The binder covers a stretch of β-sheet and a neighbouring methionine-rich loop on 3-demethylubiquinone-9 3-methyltransferase from Hyphomicrobiales, of which the sequence shown may be a single domain. All structures and binding outcomes here are computed, and none is measured.

Target sequence: MKVLANIDFDGDCREAFTSYAEIVGGEIKAMISHRDMPGMAGDVQEDQKDRIIHAWIDIGDQALMGQDMQDFSGRKGMGVTVAADTKDEAKRIFDALADGGSVQIPFGEQPWSKGFGLLNDRWGVTWVIDTADAA

Starting binder, a 92-residue helical miniprotein: MEDLSFEDALRLVALAKRYARRARRSGEPSEYDREIAEVLEEAVRRLAKRHGMPPEELYERAPEVVDTSFLRRLLRAVHIEWWRRRRRRRRR

Backbone model:
Amino acid sequence: MKVLANIDFDGDCREAFTSYAEIVGGEIKAMISHRDMPGMAGDVQEDQKDRIIHAWIDIGDQALMGQDMQDFSGRKGMGVTVAADTKDEAKRIFDALADGGSVQIPFGEQPWSKGFGLLNDRWGVTWVIDTADAA
Amino acid sequence: MEDLSFEDALRLVALAKRYARRARRSGEPSEYDREIAEVLEEAVRRLAKRHGMPPEELYERAPEVVDTSFLRRLLRAVHIEWWRRRRRRRRR
């Protein structure tokens, strides 16, 4: 069984996914727009040609998918969790994702975690950042 | 992908043509490029067998245009299969 998330955007997928890959140390394997497959979707309007049809980031043995949806209506009741190996790495990721966004729960110690935080990034994606360090 | 209607199968073949062209034009195609092309080529061979025709006929009949919604689904499916094959190989 495999489970993968797909994150929809309204034009920001390339910028968001490029930033995510840098922040979490992932590798962009696909970033496909209509301009990368010219004519394949017919006569696409010029202002839509750079929207992303499919994006893929490898993150170790995991992955995230993304796209720019034509009829985007927002995100509700969802988020992505990063459980970084150490508190220092979790803090770095939290601060980088929070830049230009908003913080719901500041990164810090909780009864269940050495480092935990909740944020909305500048593209409106919600992130839970946790520390997986068992010791 | 093996359960596609004949018309939907031709749309997958259209995508396979684009990736095959990309792989041939690169002097040293990336591991990703080779692996995606292999996923698509195998899918084309299975569809050709299912529909009782040579793969060359599918490539000849493939449409030039695929609607965006279907293209998104094809790209997602191909990359999920590519990722499954990679993980099985690496865990062995």
């Amino acid at each position: 069984m495999k489970v993968l998330a797909n994150i929809d955007f309204d034009g920001d997928c390339r910028e968001a996914f490029t930033s995510y890959a840098e922040i979490v140390g992932g590798e962009i394997k696909a970033m496909i727009s209509h301009r990368d497959m010219p004519g394949m979707a017919g006569d696409v309007q010029e202002d839509q040609k750079d929207r992303i049809i499919h994006a893929w980031i490898d993150i170790g043995d995991q992955a995230l998918m993304g796209q720019d949806m034509q009829d985007f209506s927002g995100r509700k009741g969802m988020g992505v969790t990063v459980a970084a190996d150490t508190k220092d790495e979790a803090k770095r990721i939290f601060d980088a994702l929070a830049d230009g966004g908003s913080v719901q729960i500041p990164f810090g110690e909780q009864p269940w975690s050495k480092g935990f935080g909740l944020l909305n990034d500048r593209w409106g994606v919600t992130w839970v950042i946790d520390t997986a360090d068992a010791a | 992908m093996e359960d596609l209607s004949f018309e939907d199968a031709l749309r997958l073949v259209a995508l396979a043509k684009r990736y095959a062209r990309r792989a041939r034009r690169s002097g040293e195609p990336s591991e990703y490029d080779r692996e995606i092309a292999e996923v698509l080529e195998e899918a084309v061979r299975r569809l050709a067998k299912r529909h009782g025709m040579p793969p060359e006929e599918l490539y000849e009949r493939a449409p030039e245009v695929v609607d965006t919604s279907f293209l998104r689904r094809l790209l997602r499916a191909v990359h999920i299969e590519w990722w499954r094959r990679r993980r099985r190989r690496r865990r062995r």

Binder helix 4 lies across target I53, H54, W56 and M65, with target K2, K29 and D58 nearby. Helix 1 meets the loop carrying target M37 and M40. Mutations always refer to the binder. Each candidate is built on and compared with the working design, the best so far.

## Candidate 1

R72P+R91K ranks lower than the starting design. In helix 4, R72 rests against target I53 and hydrogen-bonds to the backbone of target D68. Proline keeps only the I53 contact and may also strain the helix. Position 91 has no lasting contact either way, making R72P the likelier cause. Neither mutation is kept.

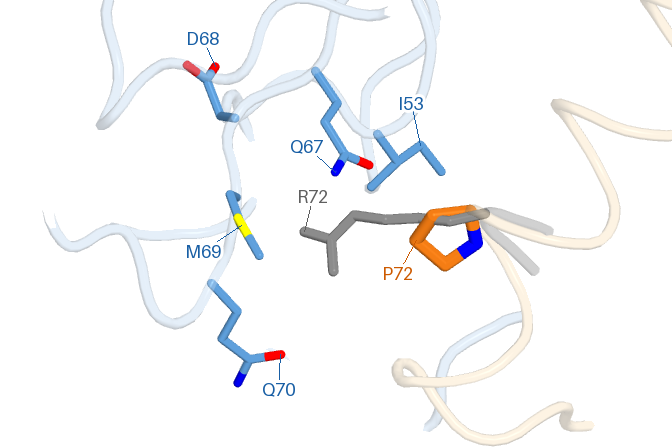
R72P beside target I53, Q67 and D68, with the old side chain in gray, the new one in orange and target residues in blue. In every panel, a dashed line is a polar contact in that particular model; the description keeps to bonds found in a majority of the models.

## Candidate 2

A43N+W83H is expected to enhance affinity. In helix 4, W83 contacts target K2, W56 and Q62, and the smaller histidine retains K2 and W56. Binder R72 also gains target Q67, while position 43 in helix 2 stays out of contact. A compact polar ring may suit this partly charged site, but the contacts do not clearly explain the gain. Both mutations enter the working design.

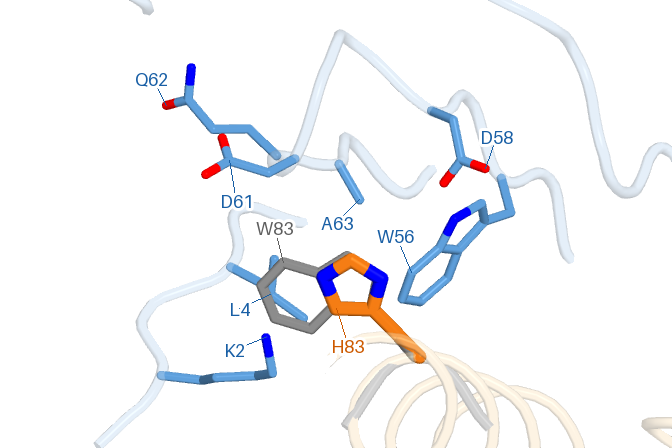
W83H near target K2, W56 and Q62.

## Candidate 3

With R18N+T68L+R87L, the design ranks higher again. L68, early in helix 4, extends threonine's contact with target H34 to the nonpolar A41 and I53. L87 removes a positive charge from beside target K2 and touches target D61 instead. In helix 1, N18 gives up arginine's hydrogen bond to the target P38 backbone but adds M37 to its M40 contact, and binder R22 now bonds to the target D36 backbone. Better nonpolar contact and less repulsion may both help. All three mutations are carried forward.

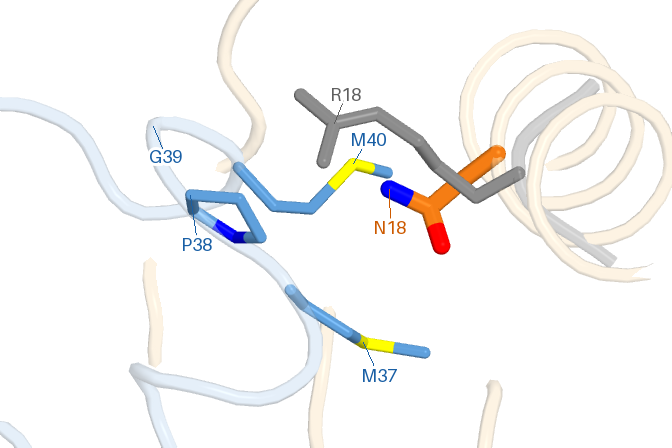
R18N alongside target M37, P38 and M40.

## Candidate 4

E64N+R72E+R90Q is expected to reduce affinity and is dropped. E72 touches target I53 but loses arginine's contact with target M69 and its hydrogen bond to the D68 backbone, which glutamate cannot donate. Near the end of helix 4, Q90 forfeits the salt bridge to target D61. Loop position 64 only grazes target G39 and M40 in both forms, so the lost arginines probably matter more.

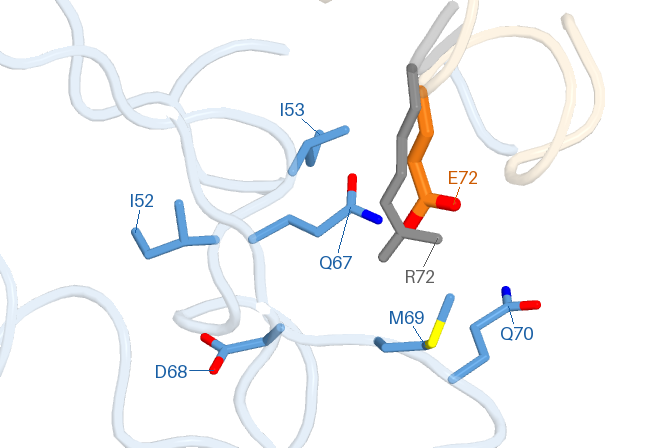
R72E with target I53, D68 and M69.

## Candidate 5

Y19E+E64Q ranks far lower and is discarded. The binder can no longer be placed reliably on the target, so its new contacts are unknown. Y19 in helix 1 normally lies against target M37, whereas position 64 is peripheral. Putting a charge beside that methionine is a plausible cause.

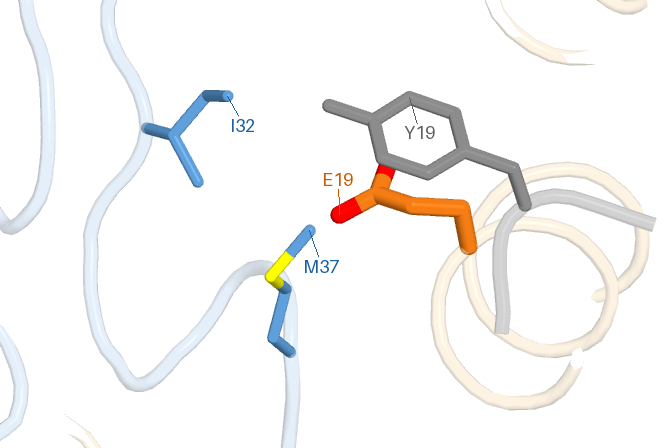
Y19E near target I32 and M37, with the variant superimposed on the earlier design's pose.

## Candidate 6

E64K+H83G is expected to reduce affinity. In the working design, H83 leans on target W56 and hydrogen-bonds to target D58 and the D61 backbone. Glycine loses the bonds, hardly reaches W56 and tends to destabilize helices. K64 remains as marginal as E64, which points to position 83. The working design stands.

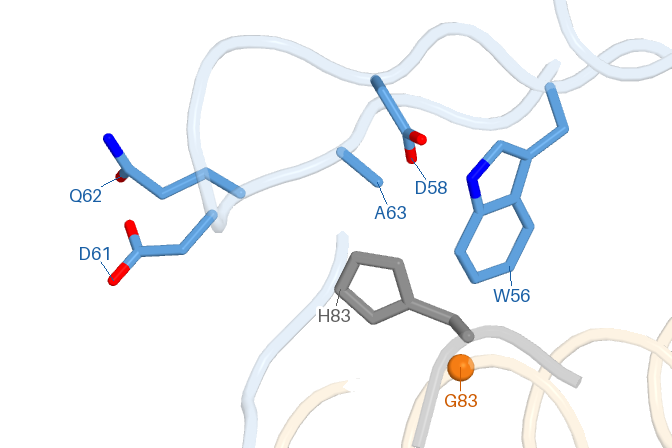
H83G beside target W56, D58 and D61.

## Candidate 7

Y19M+H79F ranks far lower and is not adopted. M19 keeps only a faint contact with target M37, and binder L15 loses that residue. In helix 4, F79 adds target A30 and I32 to histidine's partners, H54 and W56, but neighbouring binder L75 and R76 lose target I53 and H54, respectively. The larger, nonpolar ring may unseat the helix, though the weaker hold on M37 could also be responsible.

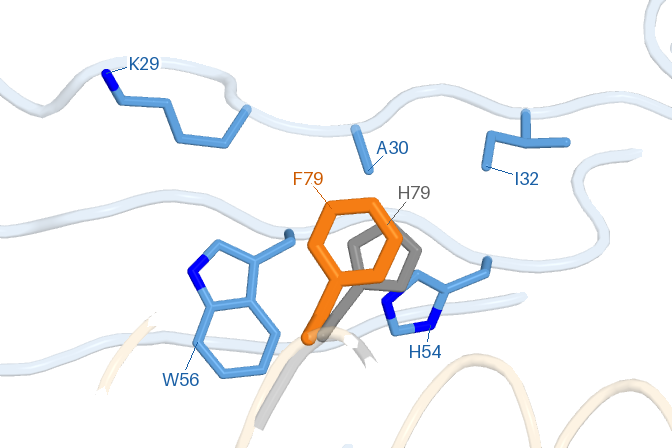
H79F among target A30, I32, H54 and W56.

## Candidate 8

L15V+Y32D+E64G leaves predicted affinity about unchanged. In helix 1, the shorter V15 only brushes target M37 and M40, which leucine contacts fully. In helix 2, D32 trades tyrosine's contact with target A30 for a salt bridge to target K29. G64 stays peripheral. Gains and losses may cancel, and the mutations are not retained.

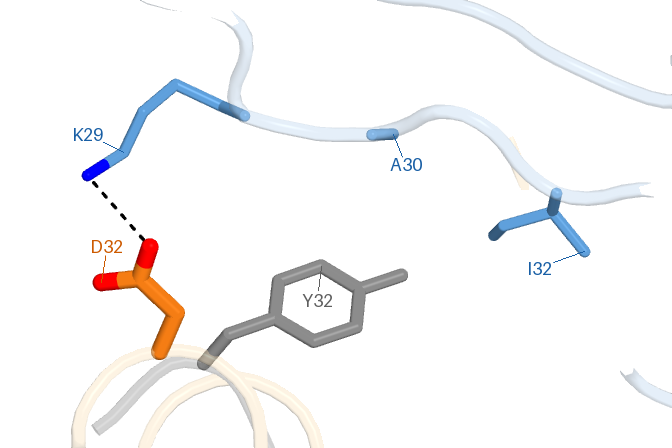
Y32D next to target K29 and A30.

## Candidate 9

N18M+R84E is expected to enhance affinity. M18 keeps target M37 and M40 and adds P38, its flexible, nonpolar chain matching the loop's character. In helix 4, R84 has no stable partner, whereas E84 contacts target K2, as binder I80 now does too. No salt bridge appears, but a negative charge should sit more comfortably near lysine. Either mutation may contribute, and both join the working design.

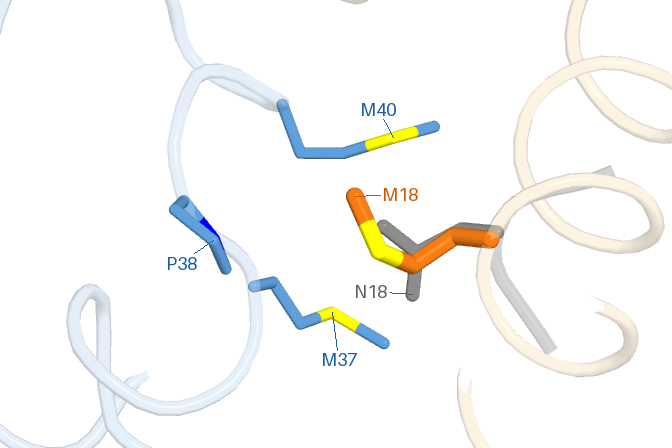
N18M against target M37, P38 and M40.

## Candidate 10

R72F+H79Q+I80F ranks far lower, with no dependable binding arrangement predicted. The mutations span the middle of helix 4, where R72 bonds to the target D68 backbone, H79 meets target H54 and W56, and I80 fits against target K2, L4 and W56. Lost hydrogen bonding, a missing ring at 79 or crowding by phenylalanine could each contribute. None is kept.

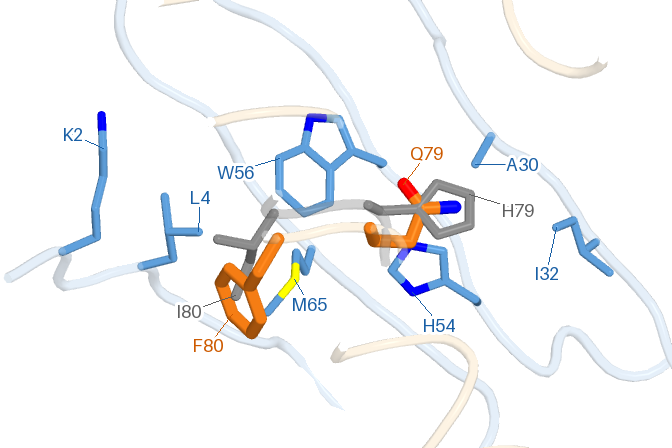
H79Q and I80F near target K2, L4, H54 and W56.

## Candidate 11

L71E+E84N is expected to reduce affinity sharply and is set aside. In helix 4, E71 abandons leucine's contact with target M40, and binder L15 and M18 lose M40 as well. N84 still engages target K2, now by a hydrogen bond. The likelier problem is a charge entering the nonpolar cluster around M40.

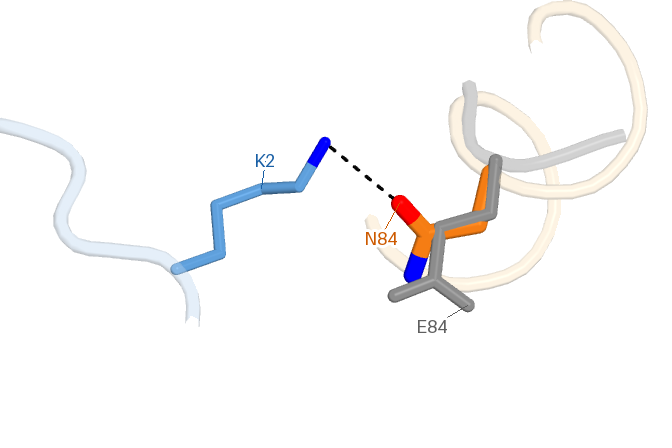
E84N beside target K2.

## Candidate 12

H79N+H83W+R90S ranks far lower. N79 still touches target H54 and W56, and W83 spreads from target W56 to K2, Q62 and A63. S90, however, loses the salt bridge to target D61 and a hydrogen bond to the G60 backbone. Binder L15 also leaves target M37 and M40, suggesting that the binder shifts. The cause cannot be assigned to one mutation, and all are dropped.

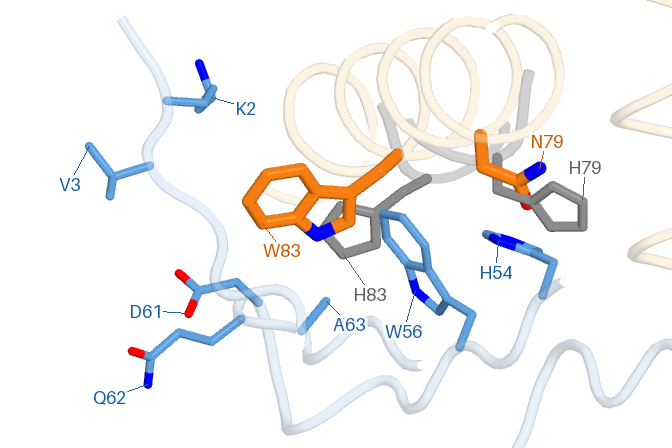
H83W and H79N with target K2, H54, W56, Q62 and A63.

## Candidate 13

R76Q+R86H, both in helix 4, is expected to reduce affinity. Q76 preserves arginine's contacts with target H54 and M65 and its hydrogen bond to Q67. H86 disengages, escaping the positive charge of target K29 but losing the salt bridge to target D58. That bridge may outweigh the repulsion. Both arginines stay.

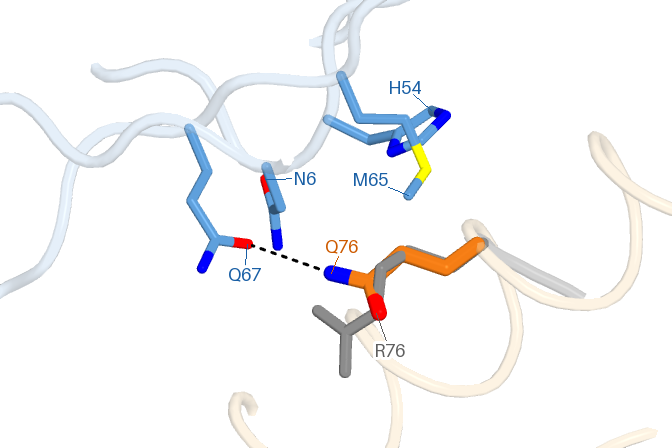
R76Q near target H54, M65 and Q67.

## Candidate 14

A14S+M18Y ranks about level with the working design and is not taken up. Position 14 in helix 1 skims target M40 either way. Y18 keeps target M37 and M40, loses P38 and hydrogen-bonds to the D36 backbone. Binder R22 loses its own bond there and L15 loses both target methionines, so tyrosine seems to redistribute contacts without net benefit.

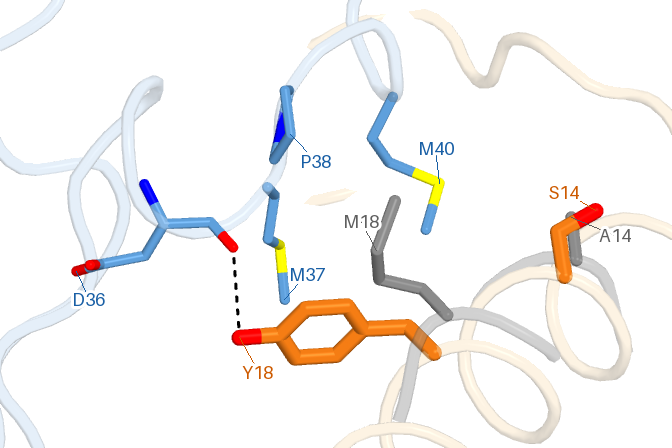
M18Y and A14S along target D36, M37, P38 and M40.

## Candidate 15

H79Y+H83W is expected to reduce affinity greatly. Y79 adds target A30, and W83 reaches beyond target W56 to K2, L4, D61, Q62 and A63. Meanwhile, binder L15 and Y19 lose target M37, and L15 also loses M40. The bulkier rings on helix 4 may lever helix 1 out of position. Both histidines remain.

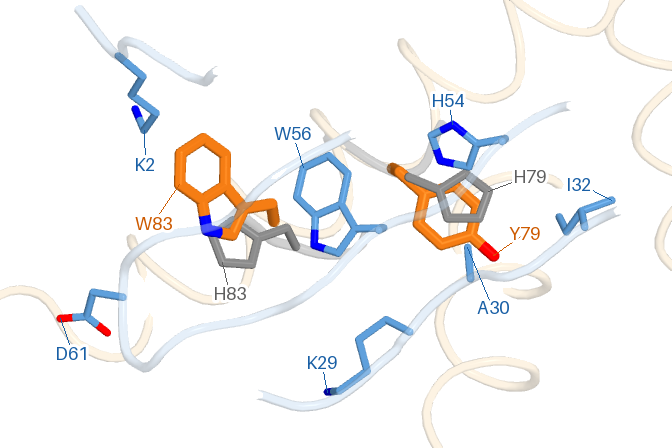
H83W and H79Y among target K2, A30, H54, W56 and D61.

## Candidate 16

L15K+E64D ranks far lower and is not kept. K15 retains target M40 but loses M37, and D64 gives up glutamate's slight contact with the target loop. Since the candidate with V15 and G64 holds its rank, a charge beside the methionines is a likelier explanation than lost contact alone.

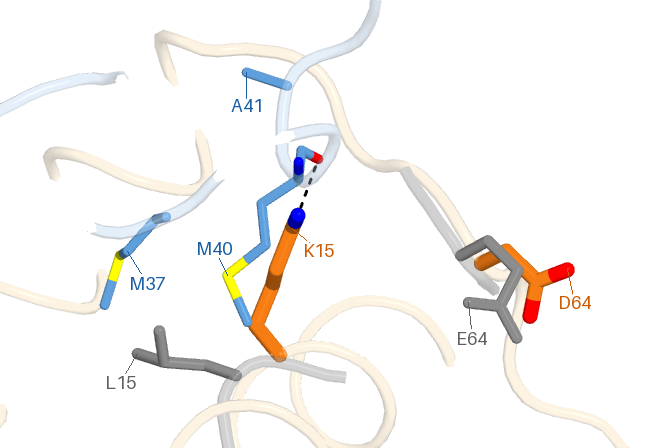
L15K and E64D near target M37, M40 and A41.

## What the predictions favor

Candidate 9 is the best design overall, with a confidently modelled interface and a rank far above the start. Its net mutations are R18M+A43N+T68L+W83H+R84E+R87L.

Final binder: MEDLSFEDALRLVALAKMYARRARRSGEPSEYDREIAEVLEENVRRLAKRHGMPPEELYERAPEVVDLSFLRRLLRAVHIEWHERRLRRRRR

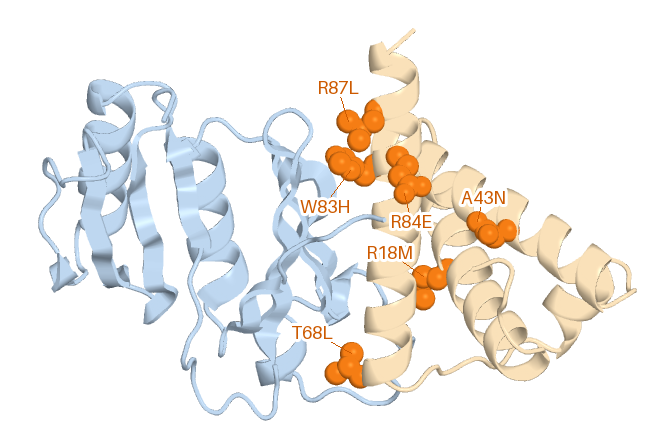
The final complex, with the target in pale blue, the binder in pale orange and side chains that differ from the start as orange spheres.

Because every candidate combines mutations, preferences at single positions remain inferences. Around target M37 and M40, the predictions favor uncharged, largely hydrophobic side chains: binder L15, M18, Y19 and L71, with tyrosine apparently tolerated at 18. Every candidate placing a charge at 15, 19 or 71 ranks far lower.

Across the sheet, they favor aliphatic binder residues, with L68 and L75 at target I53 and I80 at target L4 and W56. Histidines at binder 79 and 83 suit target W56. Every candidate replacing H79 ranks far lower, even when the new ring touches more of the target.

At the edges, the predictions favor binder R72 for the target D68 backbone, R86 for target D58 and R90 for target D61. Near target K2, they favor glutamate at binder 84 and leucine at 87 over arginine. The main things to avoid are charge against the methionine loop, proline or glycine at the contact positions of helix 4, and extra bulk on that helix that costs helix 1 its contacts.